# A nanobody against a DUF86 domain-containing protein

The nanobody covered a mostly helical surface on a DUF86 domain-containing protein from Microbacteriaceae. Glutamates and aspartates were scattered across it, among exposed leucine, valine, proline and tryptophan side chains.

Target: MSFEPVPRRDAADRPRHDLANLQDELRRIERRLEERVVGGDRAVFLDGSDSYDAASMAVVRLHGVLERREYAFLLDAVSDTEMRAISTIRNTVSHGGYRSMDDESFWETATLQLPDLVLRLIARADAEPGASGR

Starting nanobody: QVQLQESGGGLVQAGGSLRLSCAASGITSSNKQMAWYRQTPGKQRERIAIILSNGRTFYVDSVKGRFTISRDDAKNTMYLQMNSLIPEDTAVYYCNLYLYSRDDWEQFWGRGTQVTVSS

In silico complex, binder last:
């Protein structure tokens, strides 16, 4: 989470820019999961596979979104259990995805829980005042 | 309480078709994902098709182009249309429901329906 204020030309413009960036990032995460992960075969979901790498990056990006102070309003849409799962996976991926990763759990998280969570986050961001519609 | 009831299984000749149904009762949340799994003796259940809460569908390669998952929300019923069946499709097919509510994910399973494809 960033704690330092950024100089502003106009306070109203700053939140709109931040919110548009959030909406773009969340949709990018959604597409990554849906296009490269959800329809995959569990048998090929192993360290080094395309779907495993795509799922890993989706978690890293999602964790990055949820850490940002300006996006703290999103936390109303995330359970403590989900947040812990995201943090656990991100920490394991950052340390090289060693044998500490429970690949069955990771696959279930990436193909069942995360697609729904990301959709809830998109809906929450779209409902925020100042959100750009499509 | 949530209950899932599969129907439509049976014996079919290779090249034939079946349509499985999964009727769900007791659902109070619209935030749901539904899937079909299958299991052969001695192996773990394999998820073969899923429909996400936004309605998008996904399939494993072994069934793509042959099977179609769909959902009728008004009837709380999910379907699996199975075409061009081969003996390797012989399995018990399970309906799966995955719900998000109140800081928890809940998973529900049907009892399964046998599909047997004879050569």
């Amino acid at each position: 989470m960033s704690f330092e204020p950024v100089p502003r030309r106009d306070a109203a413009d700053r939140p709109r820019h931040d919110l548009a960036n959030l909406q773009d990032e969340l949709r990018r995460i959604e597409r990554r999961l849906e296009e490269r992960v959800v329809g995959g075969d569990r048998a090929v979901f192993l360290d080094g596979s395309d779907s495993y790498d795509a799922a890993s990056m989706a978690v890293v990006r999602l964790h990055g979104v949820l850490e940002r102070r300006e996006y703290a309003f999103l936390l109303d849409a995330v359970s403590d259990t989900e947040m812990r799962a995201i943090s656990t996976i991100r920490n394991t991926v950052s340390h090289g995805g060693y044998r500490s990763m429970d690949d069955e759990s990771f696959w279930e998280t990436a193909t069942l829980q995360l697609p729904d969570l990301v959709l809830r986050l998109i809906a929450r961001a779209d409902a925020e005042p100042g959100a750009s519609g499509r | 309480q949530v209950q899932l009831q599969e129907s439509g299984g049976g014996l079919v000749q290779a090249g034939g078709s079946l349509r499985l149904s999964c009727a769900a009762s007791g659902i109070t949340s619209s935030n749901k994902q539904m899937a079909w799994y299958r299991q052969t003796p001695g192996k773990q259940r394999e998820r073969i098709a899923i429909i996400l809460s936004n309605g998008r569908t996904f399939y494993v390669d072994s069934v793509k182009g042959r099977f179609t998952i769909s959902r009728d929300d008004a009837k709380n019923t999910m379907y699996l249309q199975m075409n061009s069946l081969i003996p390797e499709d012989t399995a018990v097919y399970y309906c799966n429901l995955y719900l998000y509510s109140r800081d928890d994910w809940e998973q529900f399973w049907g009892r399964g329906t046998q599909v047997t494809v004879s050569s």

All structures and effects on binding were computed, so they are plausible guesses rather than measurements. Numbering runs sequentially along each chain and follows no antibody scheme.

At the start, the binder's CDR2 loop lay against target Glu34, Val38, Pro115 and Leu119, while CDR3 reached Glu82, Gln113, Asp116 and Arg120. In CDR1, Asn31 hydrogen-bonded to target Asp116, and Gln33 to the backbone of target Leu112. Framework Arg47 rested on target Trp107 and hydrogen-bonded to Thr111.

## CDR2 and the surface around target Glu34

The first candidate, F58R, replaced a binder phenylalanine that lay against target Glu34 and Val38. It scored far below the starting design, and no reliable complex emerged. Despite the nearby acid, a flexible, charged side chain was probably a poor substitute for a ring covering valine.

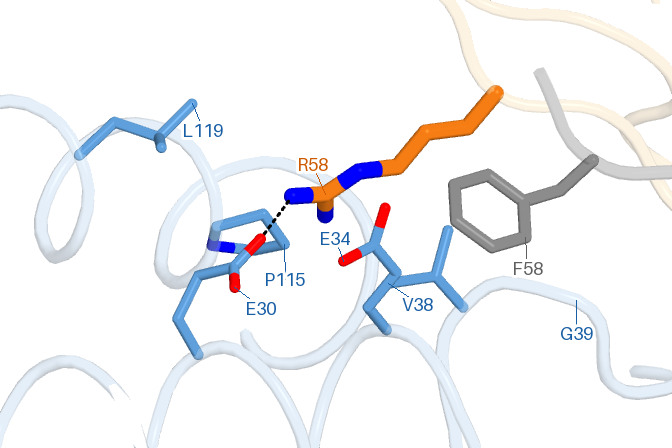
F58R is shown near target Glu34 and Val38, with the old side chain gray, the new one orange and target residues blue. Dashes in these pictures mark polar contacts in a single prediction; the text goes by what most predictions agree on, which may be fewer bonds.

L52R and S53P came together. Binder Leu52 had packed against target Glu34 and Pro115, while Ser53 only grazed Asp116 and Leu119. The pair was predicted to weaken binding greatly and left the binder's placement uncertain. Lost nonpolar packing or a loop distorted by proline could each have been responsible.

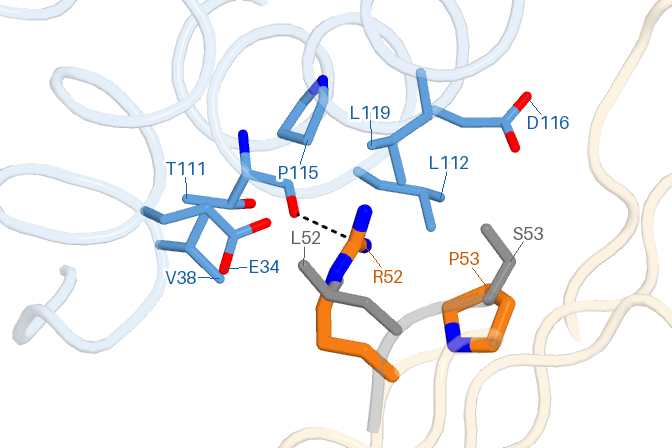
L52R and S53P are shown with target Glu34, Pro115, Asp116 and Leu119.

N54D put an acid in place of the binder asparagine resting on target Leu119. This change was expected to reduce affinity sharply. There was no dependable pose to inspect, but repulsion from nearby target Glu30 and Glu34 was a plausible cause.

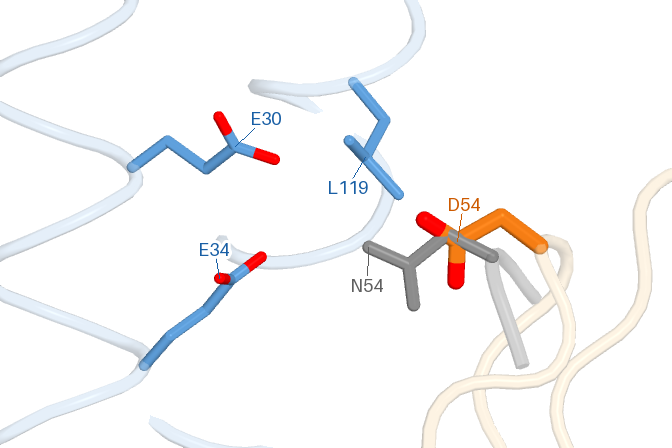
N54D appears beside target Glu30, Glu34 and Leu119.

## Aromatic residues across CDR2 and CDR3

Binder Tyr100, which leaned on target Ser79 and Arg120, became aspartate in Y100D. The candidate scored far below the start and could not be placed with confidence. Any attraction to Arg120 was probably outweighed by losing the ring and bringing a negative charge near target Glu82 and Asp116.

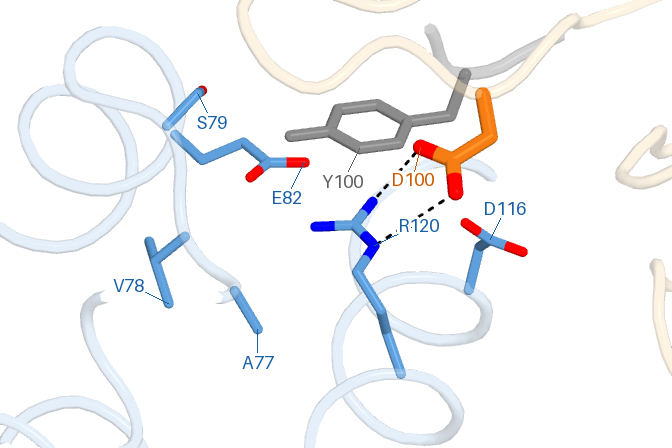
Y100D is shown among target Ser79, Glu82, Asp116 and Arg120.

F58Y added a hydroxyl to the binder ring over target Glu34 and Val38, and D103L replaced an aspartate that brushed target Ser79 and Thr81. Together they were predicted to diminish binding. Tyr58 kept its packing, reached Gly39 and hydrogen-bonded to Glu34, while Leu103 hardly met the target. Elsewhere, binder Gln33 lost its packing on Leu112, as did Tyr100 on Ser79. Those losses may have offset the new bond, though neither change could be blamed alone.

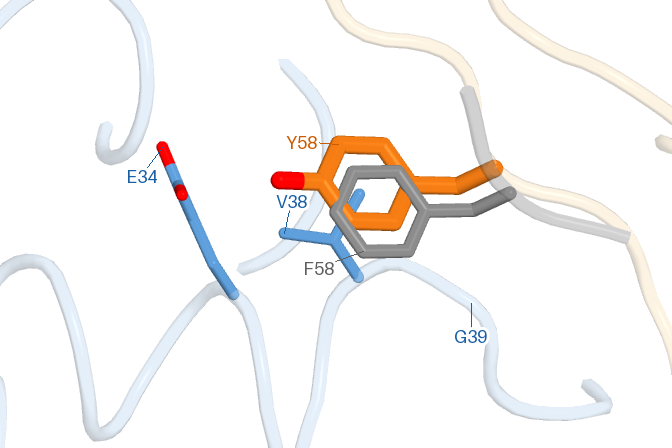
F58Y is shown against target Glu34, Val38 and Gly39.

The next candidate combined Y98F and W105Y. Binder Tyr98 had packed on target Leu112 and Gln113 and hydrogen-bonded to the latter. Trp105 had lain against target Gln113 and Asp116 and hydrogen-bonded to Glu82. The pair was predicted to strengthen binding and was carried forward as the best design so far.

Phe98 kept the packing without the hydrogen bond. Tyr105 retained the tryptophan's partners and added hydrogen bonds to target Arg120 and the Gln113 backbone. Binder Asn54 gained a bond to target Glu30, although Asn31 lost its bond to Asp116, and the Gln33 and Tyr100 packing on Leu112 and Ser79 again disappeared. A tyrosine hydroxyl both donates and accepts hydrogen bonds, which may have suited this patch of mixed charge, but the two changes were never separated.

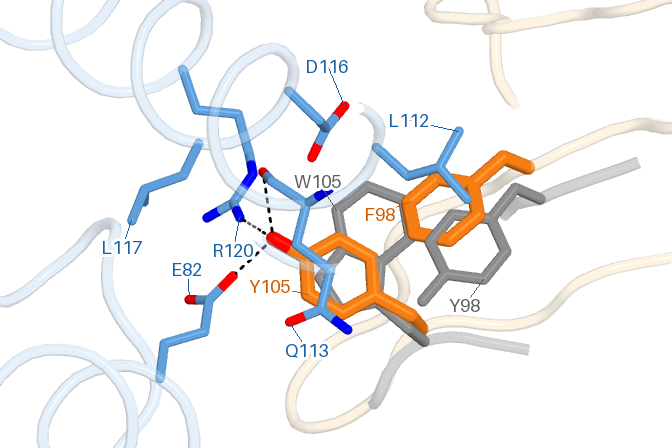
W105Y and Y98F are shown with target Glu82, Leu112, Gln113, Asp116 and Arg120.

Y100W enlarged the ring of binder Tyr100, which now packed only on target Arg120. It scored below the best design so far. Trp100 still lay on Arg120, binder Phe58 reached Gly39 and Tyr105 bonded to Asp116, but Asn54 lost its bond to Glu30. The extra bulk found no new partner of its own, and the contacts did not clearly explain the decline.

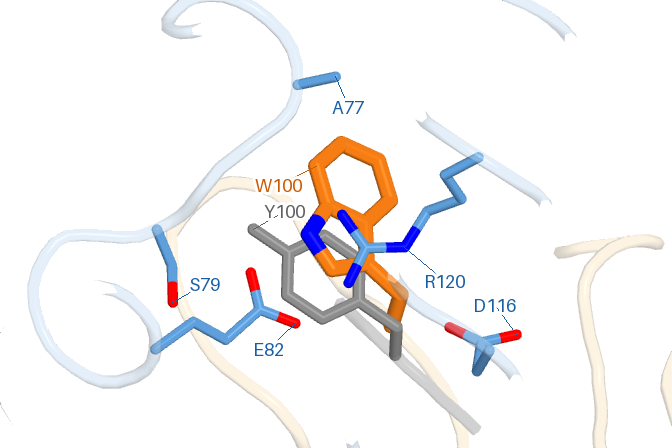
Y100W appears near target Ser79, Glu82 and Arg120.

S53P was then paired with Y100L, replacing a binder serine that skimmed target Leu119 and the tyrosine on target Arg120. The combination was predicted to be very harmful and gave no trustworthy pose. Both candidates containing Pro53 had fared badly, which suggested backbone strain, but each carried a second change that could have done the damage.

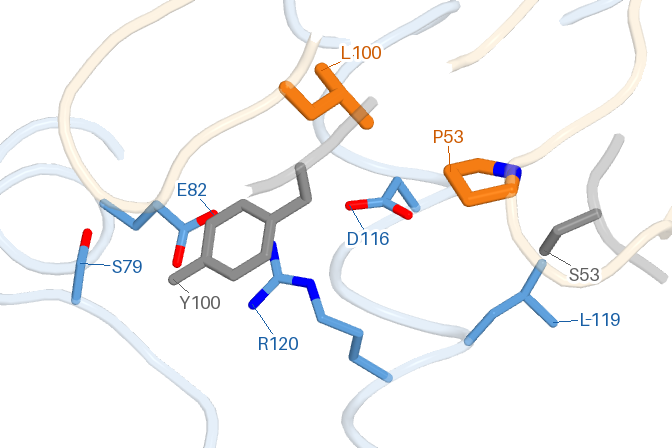
Y100L and S53P are shown with target Glu82, Asp116, Leu119 and Arg120.

## Facing the target's acids and the Leu112 patch

I50E and R56W altered binder Ile50, in faint contact with target Val38, Thr111 and Leu112, and Arg56, which formed a salt bridge with target Glu34. This candidate scored far below the best design so far, with its docking unresolved. Placing an acid in largely nonpolar surroundings and removing the salt bridge were both likely costs.

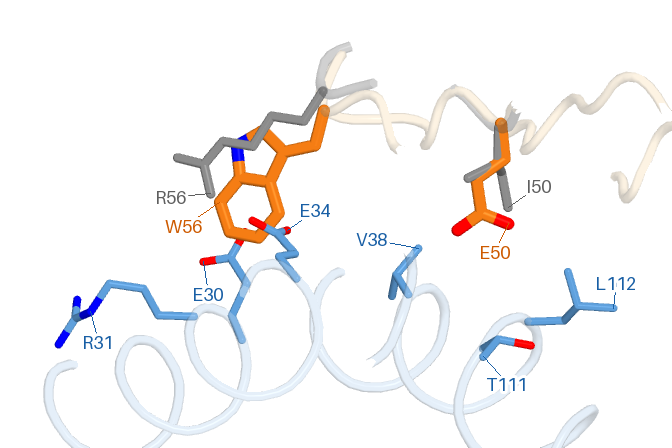
R56W and I50E are laid onto the earlier design's pose, near target Glu34, Val38, Thr111 and Leu112.

N54G removed a binder side chain that hydrogen-bonded to target Glu30 and Glu34 and touched Leu119. The change was predicted to be harmless but brought no gain and was not kept. Gly54 made no lasting contact, and the binder adopted a different pose. The asparagine therefore seemed dispensable, although the shift obscured its worth in the original pose.

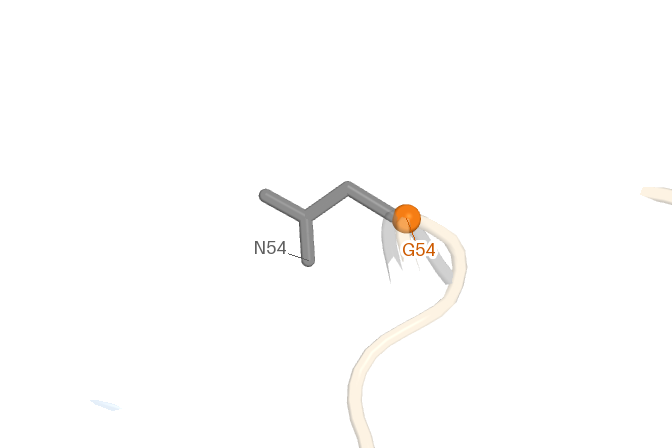
N54G is shown with the old binder laid onto the new pose and no target residue close enough to draw.

I50E returned alongside Y105L. Binder Ile50 had only skirted target Val38, Thr111 and Leu112, whereas Tyr105 hydrogen-bonded to Glu82, Arg120 and the Gln113 backbone. The two changes were expected to reduce affinity severely, and no credible complex formed. Leucine's side chain could not supply those bonds, but the acid at position 50 may also have contributed.

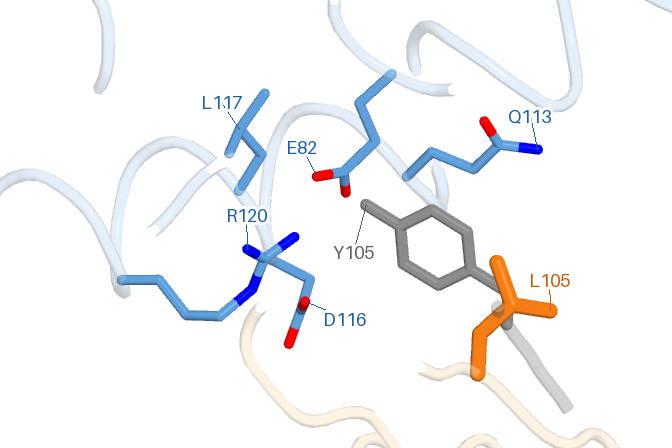
Y105L is laid onto the earlier design's pose beside target Glu82, Gln113, Asp116 and Arg120.

## Target Glu82 and the rim of the interface

Y100R exchanged the binder tyrosine on target Arg120 for an arginine. It was predicted to boost binding and became part of the best design so far. Arg100 still packed on Arg120 and formed a salt bridge with target Glu82. The backbone of binder Asp103 also gained a hydrogen bond to target Thr81, and Tyr105 gained one to Asp116. Pairing with Glu82 apparently outweighed the closeness of two positive charges, an advantage unavailable to aspartate, leucine or tryptophan.

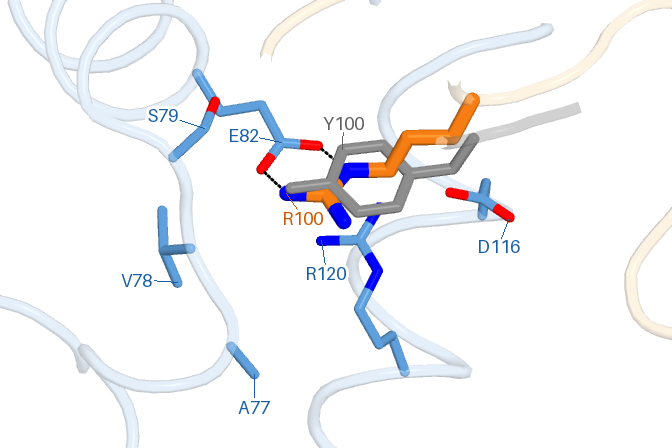
Y100R is shown among target Ser79, Glu82, Asp116 and Arg120.

E106Q neutralized a binder glutamate with no persistent target contact. The candidate scored about level with the best design so far, so Glu106 stayed. Gln106 likewise found no partner, and the backbone bond from binder Asp103 to target Thr81 disappeared. This charge probably sat too far from the target to matter.

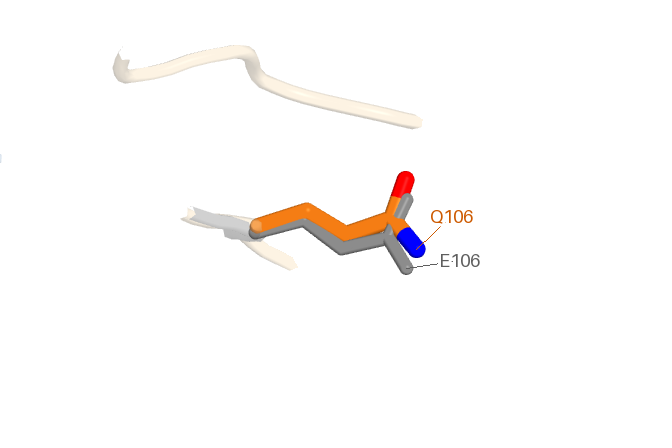
E106Q is shown with no target residue near enough to draw.

R100P replaced the binder arginine that paired with target Glu82 and lay along Arg120. It was predicted to diminish binding greatly. Pro100 packed on target Asp116, and binder Arg102 gained hydrogen bonds to the Asp76 backbone and Ser79. However, the salt bridge was gone, as were the bonds from binder Tyr105 to Glu82 and Asp103 to Thr81, and the packing of Arg47 on Trp107. Proline probably reshaped CDR3 as well as removing its charge pair.

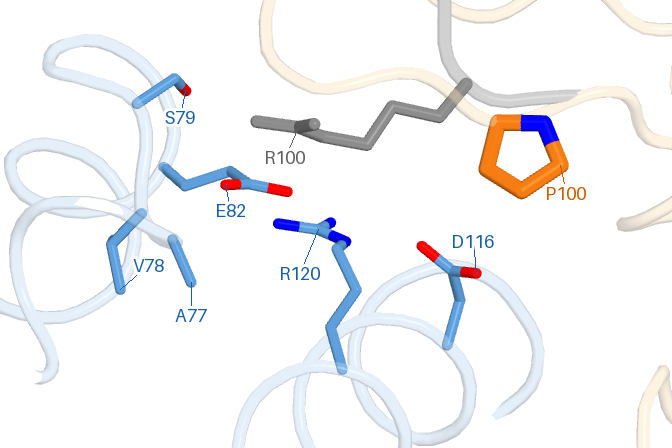
R100P appears with target Ser79, Glu82, Asp116 and Arg120.

T57P and D104E changed binder Thr57, which had no stable target contact, and Asp104, which lightly touched target Thr81. The pair was predicted to be helpful, and both were kept. Neither new residue held a contact, and the backbone bond from binder Asp103 to Thr81 was lost, so the contacts did not explain the gain. Proline may have stiffened CDR2 between Arg56 and Phe58, but neither change was tested alone.

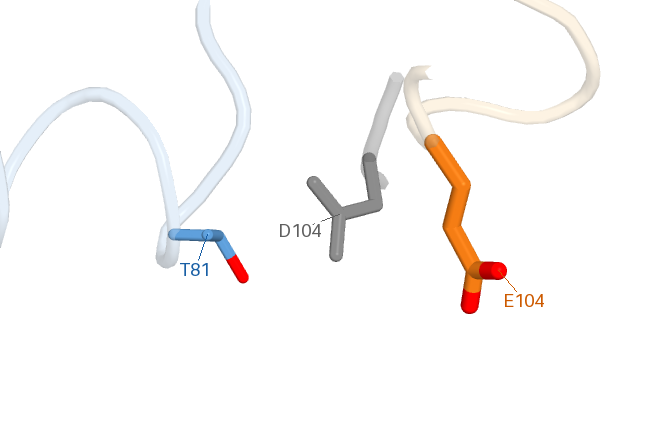
D104E is shown near target Thr81.

## The whole interface

The best design overall carried T57P, Y98F, Y100R, D104E and W105Y. It scored far above the start, and its interface was predicted with confidence.

Final nanobody: QVQLQESGGGLVQAGGSLRLSCAASGITSSNKQMAWYRQTPGKQRERIAIILSNGRPFYVDSVKGRFTISRDDAKNTMYLQMNSLIPEDTAVYYCNLFLRSRDEYEQFWGRGTQVTVSS

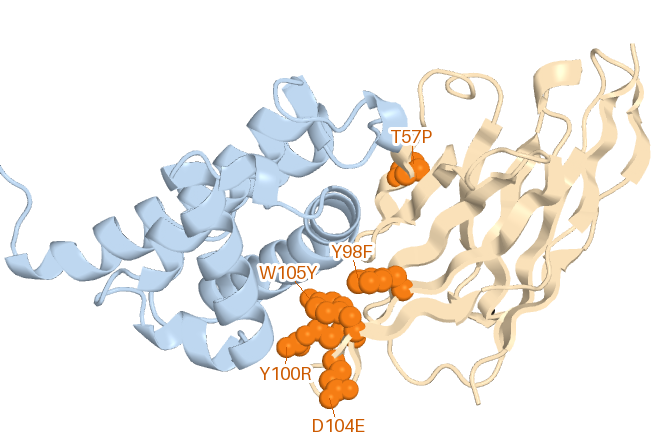
The final complex is shown with the target pale blue, the binder pale orange and side chains that differ from the start as orange spheres.

The predictions favored a binder that met this target's acids with positive or hydrogen-bonding side chains while covering its nonpolar patches. The clearest single gain was arginine at binder position 100, opposite target Glu82. Phe98 over target Leu112 and Gln113 was favored jointly with Tyr105 among Glu82, Asp116 and Arg120. Pro57 and Glu104 also helped as a pair, without steady contacts.

In CDR2, the predictions favored keeping nonpolar Leu52 and Phe58 over target Pro115 and Val38, Arg56 against Glu34, and a neutral residue at 54. Binder Gln33 and Arg47 supplied further hydrogen bonds but were never varied. The changes to avoid were aspartate at 54 or 100, arginine at 58, and proline or, less severely, tryptophan at 100. Glutamate at 50 and proline at 53 also looked risky, though both were only tried alongside other changes.